Antibody variants against a bacterial PIN domain-containing protein

The target was a bacterial PIN domain-containing protein: MSKFVVDASAFLAYLRDEQGADIVENALINGCYISIINWVEVLSKIVDLGENPEEIIQKLKNEGILGNILIIIDCNEEDAITIALLRALTKSVGLSLGDRACLALGKRLNIPVLTADKIWSSLSVGVAITVIR

The starting antibody Fv, numbered sequentially along each chain, was: VH: EVQLVQSGAEVKKPGSSVKVSCKASGGIFSNYRISWVRQAPGQGLEWMGAIDTSSKLANYAQKFQGRVTITADESTSTAYMELSSLRSEDTAVYYCARSGILLGSLSYWGQGTLVTVSS VL: NFMLTQPHSVSESPGKTVTISCTRSSGDIGGASVQWYQQRPGSAPTTVIYENNKRPSGVPDRFSGSIDSSSNSASLTISGLKTEDEADYYCQSLTSSDKYLIFGGGTKLTVL

Folding the sequences together gives this model.
Amino acid sequence: MSKFVVDASAFLAYLRDEQGADIVENALINGCYISIINWVEVLSKIVDLGENPEEIIQKLKNEGILGNILIIIDCNEEDAITIALLRALTKSVGLSLGDRACLALGKRLNIPVLTADKIWSSLSVGVAITVIR
Amino acid sequence: EVQLVQSGAEVKKPGSSVKVSCKASGGIFSNYRISWVRQAPGQGLEWMGAIDTSSKLANYAQKFQGRVTITADESTSTAYMELSSLRSEDTAVYYCARSGILLGSLSYWGQGTLVTVSS
Amino acid sequence: NFMLTQPHSVSESPGKTVTISCTRSSGDIGGASVQWYQQRPGSAPTTVIYENNKRPSGVPDRFSGSIDSSSNSASLTISGLKTEDEADYYCQSLTSSDKYLIFGGGTKLTVL
Repeated sequence: MSKFVVDASAFLAYLRDEQGADIVENALINGCYISIINWVEVLSKIVDLGENPEEIIQKLKNEGILGNILIIIDCNEEDAITIALLRALTKSVGLSLGDRACLALGKRLNIPVLTADKIWSSLSVGVAITVIR
Repeated sequence: EVQLVQSGAEVKKPGSSVKVSCKASGGIFSNYRISWVRQAPGQGLEWMGAIDTSSKLANYAQKFQGRVTITADESTSTAYMELSSLRSEDTAVYYCARSGILLGSLSYWGQGTLVTVSS
Repeated sequence: NFMLTQPHSVSESPGKTVTISCTRSSGDIGGASVQWYQQRPGSAPTTVIYENNKRPSGVPDRFSGSIDSSSNSASLTISGLKTEDEADYYCQSLTSSDKYLIFGGGTKLTVL
């Protein structure tokens, strides 16, 4: 089993063909999940880059990525509690709401998290974390 | 590692065409875009166009519309740029460069192909 | 479409700081990402800054990028200038609707 929950940074690295994109591609083949909160961050960055998010969504669907090997998971009330509790454990490194939503999903699904953010490697938050670079 | 390897230098006569190849390796999904950028001697970088290697849809800079054709062969991971009706002003180094699904940054560049147009 | 205007050349002494500007002619500089490429003679360009201010792995932290919306420009700053930094530098952005890449005219950096 090599399923991952990906955060916005990891999936954006794949979309941008950044260092570590090949690691994300390999994870996608085995199936990945992304929190709806992190999906908002991905779409927001696409807008910031001057791309059309609806066109990118359609391309990802046509290529069998979105809806097949990358599944968006809604954020629920259980996650809200976990996200709040993670604030104390992650305050020293300054994780955002979105970062904590990613970790919360990994904890709920009992699945490791994949990120491009090296600072996550120092965390002990009850879910395994893999950094792509 | 991602690598882009281009075909060798060419010498062409005015009025002819040239077709430069760019073989890409790396990535499992082949979901990237190949841009073509040229540089005349002593001049700057000039974007010519790009192709989406999965959909095969290409787009071109207005200056080159009608003279340039960019194609891709997904089975060999090779993109091609053909420039027709060559003039001496087309003497340049032609680069291919790769970006991911998002077309902001050119992450990997080929070594360049010198095309010399002379009679 | 828009143009990106760079100074033709800049020069500075080793150890000093240089800033290369990239001014966008129409539309907001912040409306799309800005990349910076270094090109040494006889070589392909390489990325030194992407997405306005990010460095690829292996690029020294003395390279930095910024956006200034009041002047509608991007800047590449190289501190602690070294002779190996002598190269041509190009900014690049894209048009949102047509996905065209636009390069600046390039700046020759001389390290004296």

All structures and effects on binding were predicted by computer, not measured.

The first round changed heavy phenylalanine 29 to tyrosine and light glycine 31 to arginine. The phenylalanine had rested against target Tyr14, Glu25, Ile29 and Ile69, while the glycine grazed target residues 48 to 50. The calculation favored the pair, and this variant became the reference for comparison. Heavy Tyr29 hydrogen-bonded to the backbone of target Tyr14 and lay among Asp17, Asp22 and Glu25, an acidic patch that may suit a more polar ring. Light Arg31 made little contact, though the two contributions were not separated.

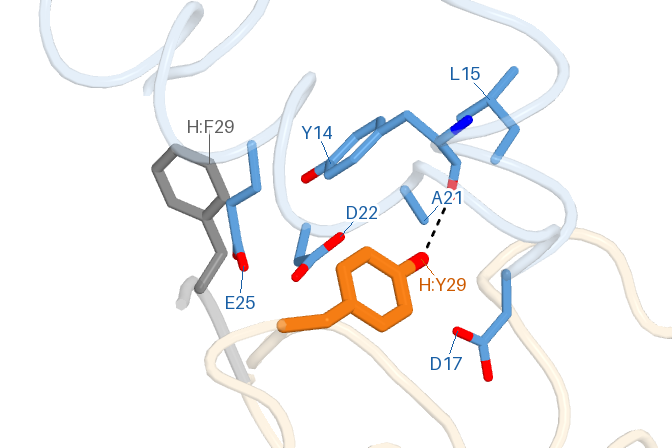
Heavy phenylalanine 29 (gray) to tyrosine (orange), with target residues including Tyr14, Asp17 and Glu25 in blue. Here and below, any dashes link polar atoms that lie close in one sampled model; the text goes by what most predictions agree on, which may be fewer bonds.

Next, light glutamate 51 and light lysine 54 both became tryptophan. The glutamate had formed salt bridges with target Arg16 and Lys45, and the lysine sat near the like-charged Arg16. This combination was disfavored and dropped. Light Trp51 still leaned on both basic residues, while Trp54 found no lasting contact. Packing probably could not replace the lost charge pairing.

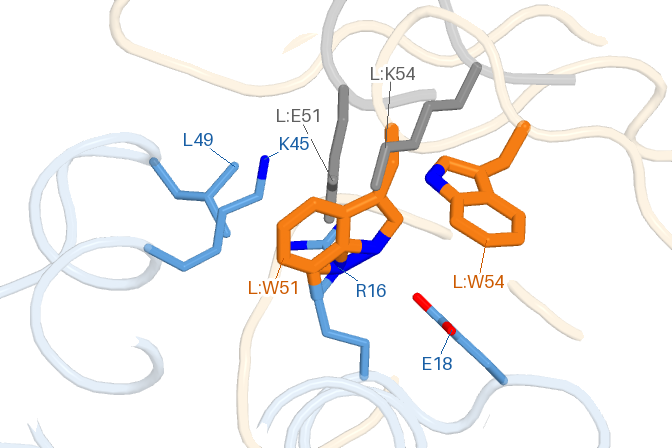
Light glutamate 51 and lysine 54 to tryptophan, with target Arg16, Glu18, Lys45 and Leu49.

Round three changed heavy isoleucine 28, which lay against target Asp22, to lysine. Strongly favored by the calculation, it joined the reference. The lysine reached into the acidic patch and took over the hydrogen bond to the target Tyr14 backbone from heavy Tyr29. A long side chain with a positive tip likely suited these carboxylates better than a branched hydrocarbon. Heavy Leu102 also gained contact with target Arg16 and Leu49.

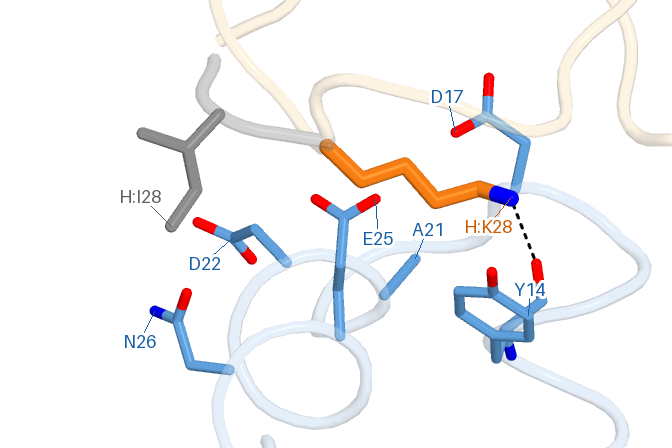
Heavy isoleucine 28 to lysine, with target Tyr14, Asp17, Asp22 and Glu25.

Heavy glycine 100 to arginine came with heavy tyrosine 108 to glutamate. The glycine had brushed target Leu15, Arg16 and Asp17, and the tyrosine only Asp17. The calculation heavily disfavored the pair, and neither was kept. No reliable pose emerged, so any explanation is tentative, but a bulky replacement for glycine may have distorted heavy CDR3.

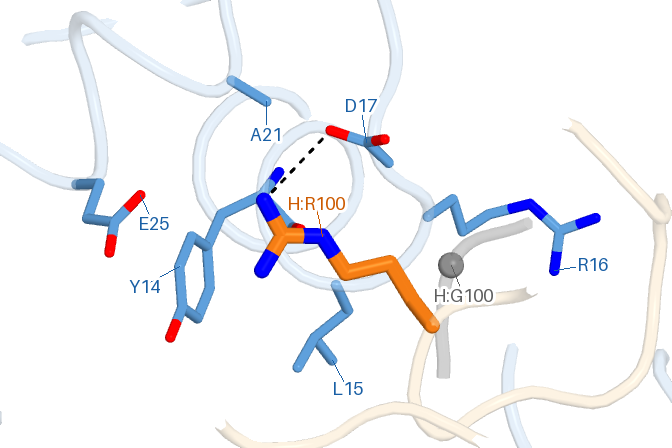
Heavy glycine 100 to arginine, with target Leu15, Arg16 and Asp17.

Round five changed heavy lysine 28, seated in the acidic patch, to arginine. The result was about level, so lysine stayed. Arginine kept the same neighbors and backbone hydrogen bond and formed a salt bridge with target Asp17, suggesting that either long, positive side chain could fill this role.

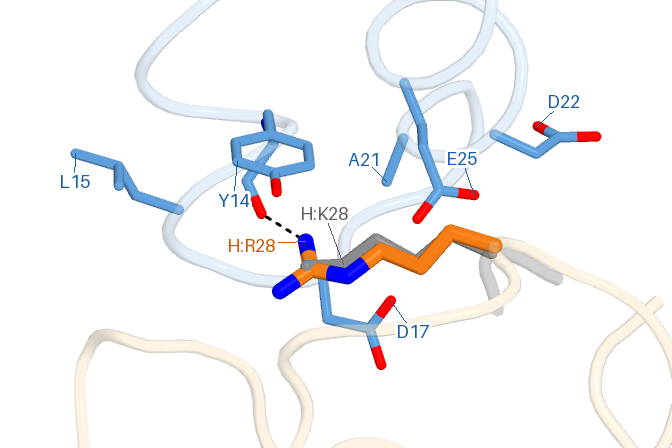
Heavy lysine 28 to arginine, with target Tyr14, Asp17, Asp22 and Glu25.

Heavy glycine 27 to serine was then paired with heavy asparagine 31 to aspartate. The glycine had hardly met target Asp22, whereas the asparagine hydrogen-bonded to target Tyr14, Lys59 and Glu63. This variant was strongly disfavored and set aside. Heavy Ser27 skimmed target Glu25. Heavy Asp31 formed a salt bridge with target Lys59 but faced the negative Glu63, and heavy Lys28 lost its hold on target Tyr14 and Asp17. Repulsion, a shifted loop or both may have been responsible.

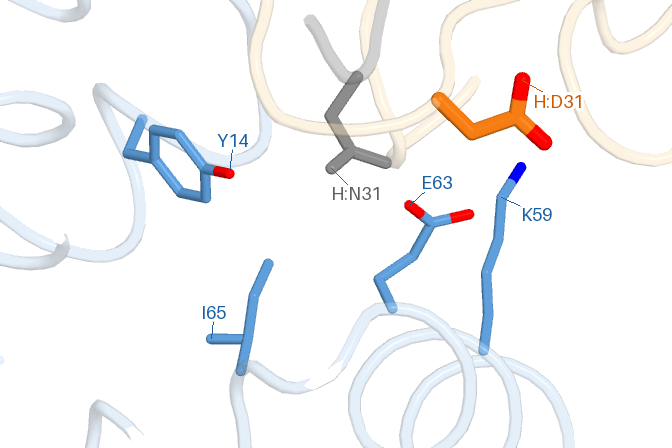
Heavy asparagine 31 to aspartate, with target Tyr14, Lys59 and Glu63.

Round seven changed heavy serine 54 to aspartate and heavy arginine 98 to phenylalanine. The serine had lightly touched target Lys59 and Glu63, and the arginine formed a salt bridge with target Asp17. The calculation disfavored them by a wide margin, leaving the reference unchanged. The pose was too uncertain to read, but removing the salt bridge and adding negative charge near Glu63 were both plausible costs.

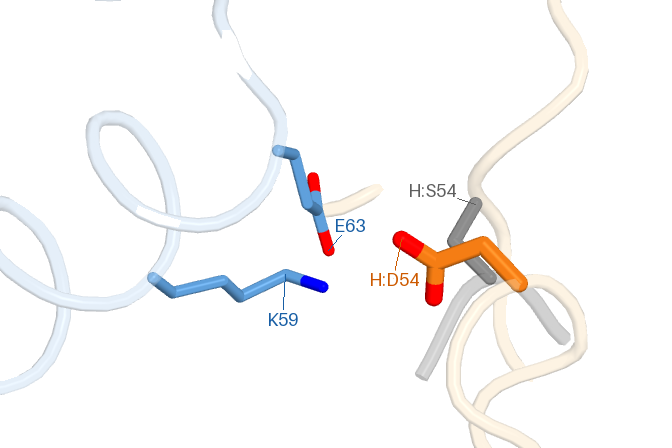
Heavy serine 54 to aspartate, overlaid on the reference pose with target Lys59 and Glu63.

Heavy lysine 28 then went back to isoleucine, together with light arginine 31 to aspartate. The lysine had occupied the acidic patch, while the arginine skirted target residues 48 to 50. The pair was disfavored and not retained. Isoleucine kept much of the packing but lacked the charge and the hydrogen bond to target Tyr14. That seemed the likelier cause, since light Asp31 only grazed target Gly50.

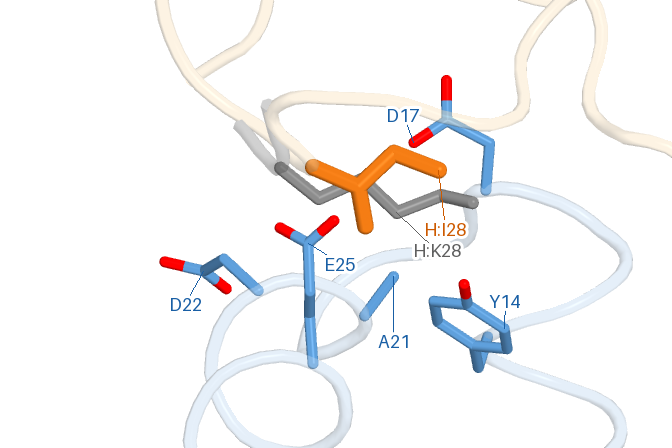
Heavy lysine 28 to isoleucine, with target Tyr14, Asp17, Ala21 and Glu25.

Round nine changed light leucine 94, which had no stable contact with the target, to tyrosine. The calculation favored this strongly, making it the new reference. Tyrosine hydrogen-bonded to the backbone of target Leu49, presumably because its longer reach and hydroxyl offered what leucine could not. Salt bridges also appeared from light Lys99 to target Glu55 and from heavy Lys28 to target Asp17, although hydrogen bonds from heavy Lys28 and Leu102 to the target backbone were lost. Some of the gain may have come from this wider resettling.

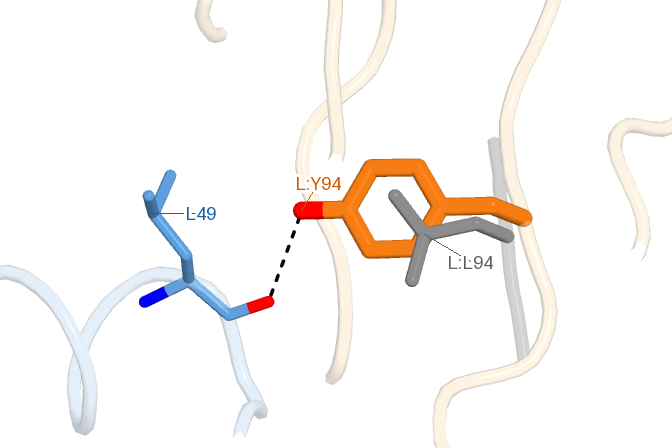
Light leucine 94 to tyrosine, with target Leu49.

Heavy tyrosine 108, at the fringe of target Asp17, next became asparagine. The calculation showed no real preference, and tyrosine remained. Asparagine made no persistent contact, consistent with a position that contributed little directly.

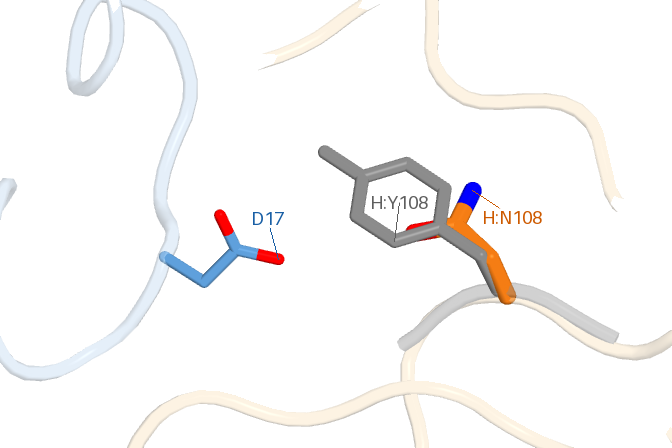
Heavy tyrosine 108 to asparagine, with target Asp17.

Round eleven changed heavy tyrosine 32, also in slight contact with target Asp17, to aspartate. It was sharply disfavored and discarded. The new carboxylate sat close to Asp17, and heavy Lys28 lost its salt bridge to that residue. Repulsion probably unsettled heavy CDR1, though losing the aromatic ring may also have mattered.

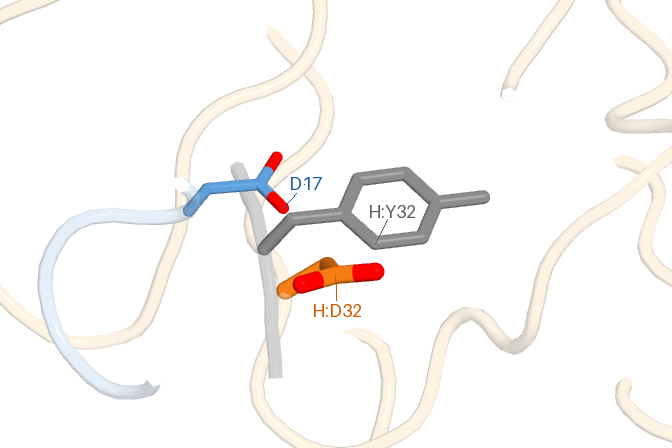
Heavy tyrosine 32 to aspartate, with target Asp17.

Light arginine 31, just brushing target Leu49 and Gly50, was then changed to aspartate alone. Reversing the charge was neither favored nor disfavored, and arginine stayed. Aspartate made the same marginal contacts, suggesting that the heavy-chain changes had mattered more in rounds one and eight.

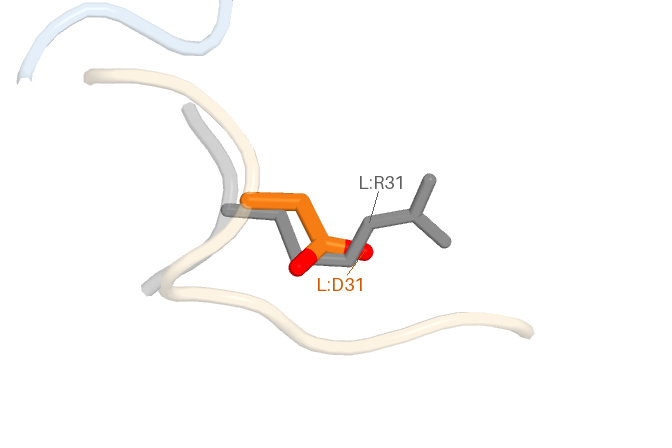
Light arginine 31 to aspartate, with no target residue near enough to show.

Round thirteen changed only heavy lysine 28, now salt-bridged to target Asp17 within the acidic patch, to isoleucine. The calculation strongly disfavored this, so lysine was kept. Isoleucine left the patch and settled against target Asn26, supporting the inference that this position benefits from both reach and positive charge.

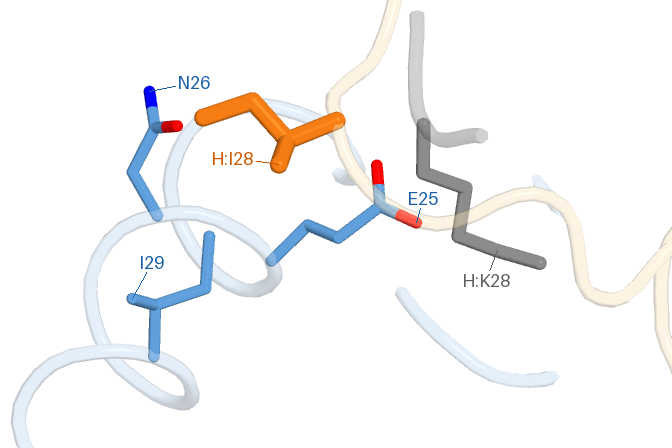
Heavy lysine 28 to isoleucine, with target Glu25, Asn26 and Ile29.

Round fourteen combined light tyrosine 50 to arginine with light glutamate 51 to aspartate. The tyrosine had scarcely reached target Arg16, while the glutamate paired with target Arg16 and Lys45. The outcome was essentially unchanged, and the reference stood. Light Asp51 preserved both salt bridges. Light Arg50 gained one with target Glu18 but approached the positive Arg16, effects that may have canceled.

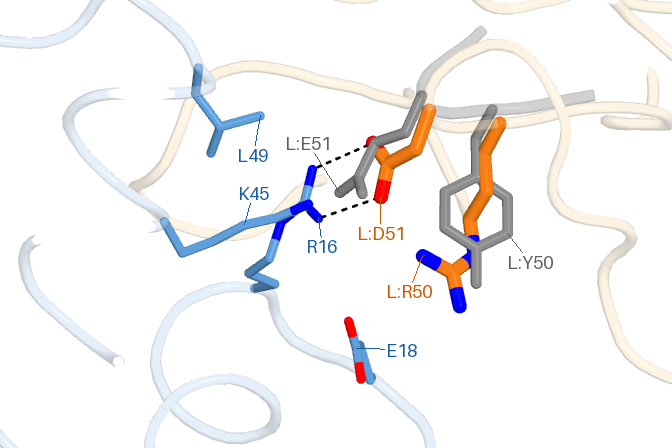
Light tyrosine 50 to arginine and glutamate 51 to aspartate, with target Arg16, Glu18 and Lys45.

The best design overall came from round nine and carried heavy Lys28 and Tyr29 with light Arg31 and Tyr94. It was strongly favored over the start, and its interface was predicted with confidence.

Its sequence was: VH: EVQLVQSGAEVKKPGSSVKVSCKASGGKYSNYRISWVRQAPGQGLEWMGAIDTSSKLANYAQKFQGRVTITADESTSTAYMELSSLRSEDTAVYYCARSGILLGSLSYWGQGTLVTVSS VL: NFMLTQPHSVSESPGKTVTISCTRSSGDIGRASVQWYQQRPGSAPTTVIYENNKRPSGVPDRFSGSIDSSSNSASLTISGLKTEDEADYYCQSYTSSDKYLIFGGGTKLTVL

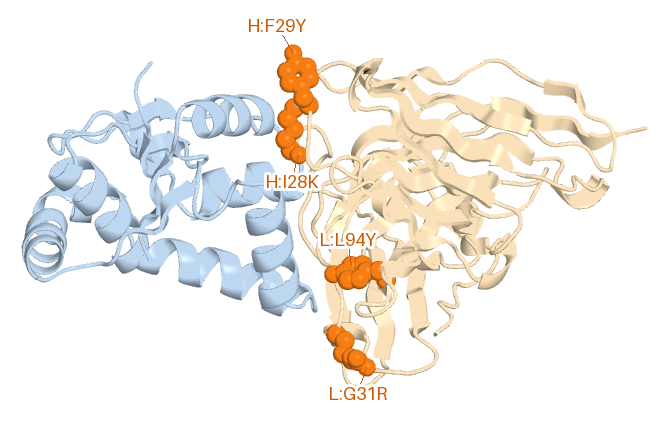
The whole final complex, with the target pale blue, the antibody pale orange and side chains that differ from the start as orange spheres.

Against this target, the predictions most clearly favor lysine or arginine at heavy 28, facing target Asp17, Asp22 and Glu25, and tyrosine at light 94, reaching the target Leu49 backbone. Paired changes suggest keeping an acid at light 51 for target Arg16 and Lys45, a neutral hydrogen-bonding residue at heavy 31, and arginine at heavy 98. Though never varied, heavy Ile101 and Leu102 supplied hydrophobic packing around target Leu15, while heavy Asp52 paired with target Lys59 and light Lys99 with target Glu51 and Glu55. Light 31 tolerated either charge. The predictions argue against isoleucine at heavy 28 and aspartate at heavy 32 and, less certainly, against other new acids near target Asp17 or Glu63 and bulk at heavy 100.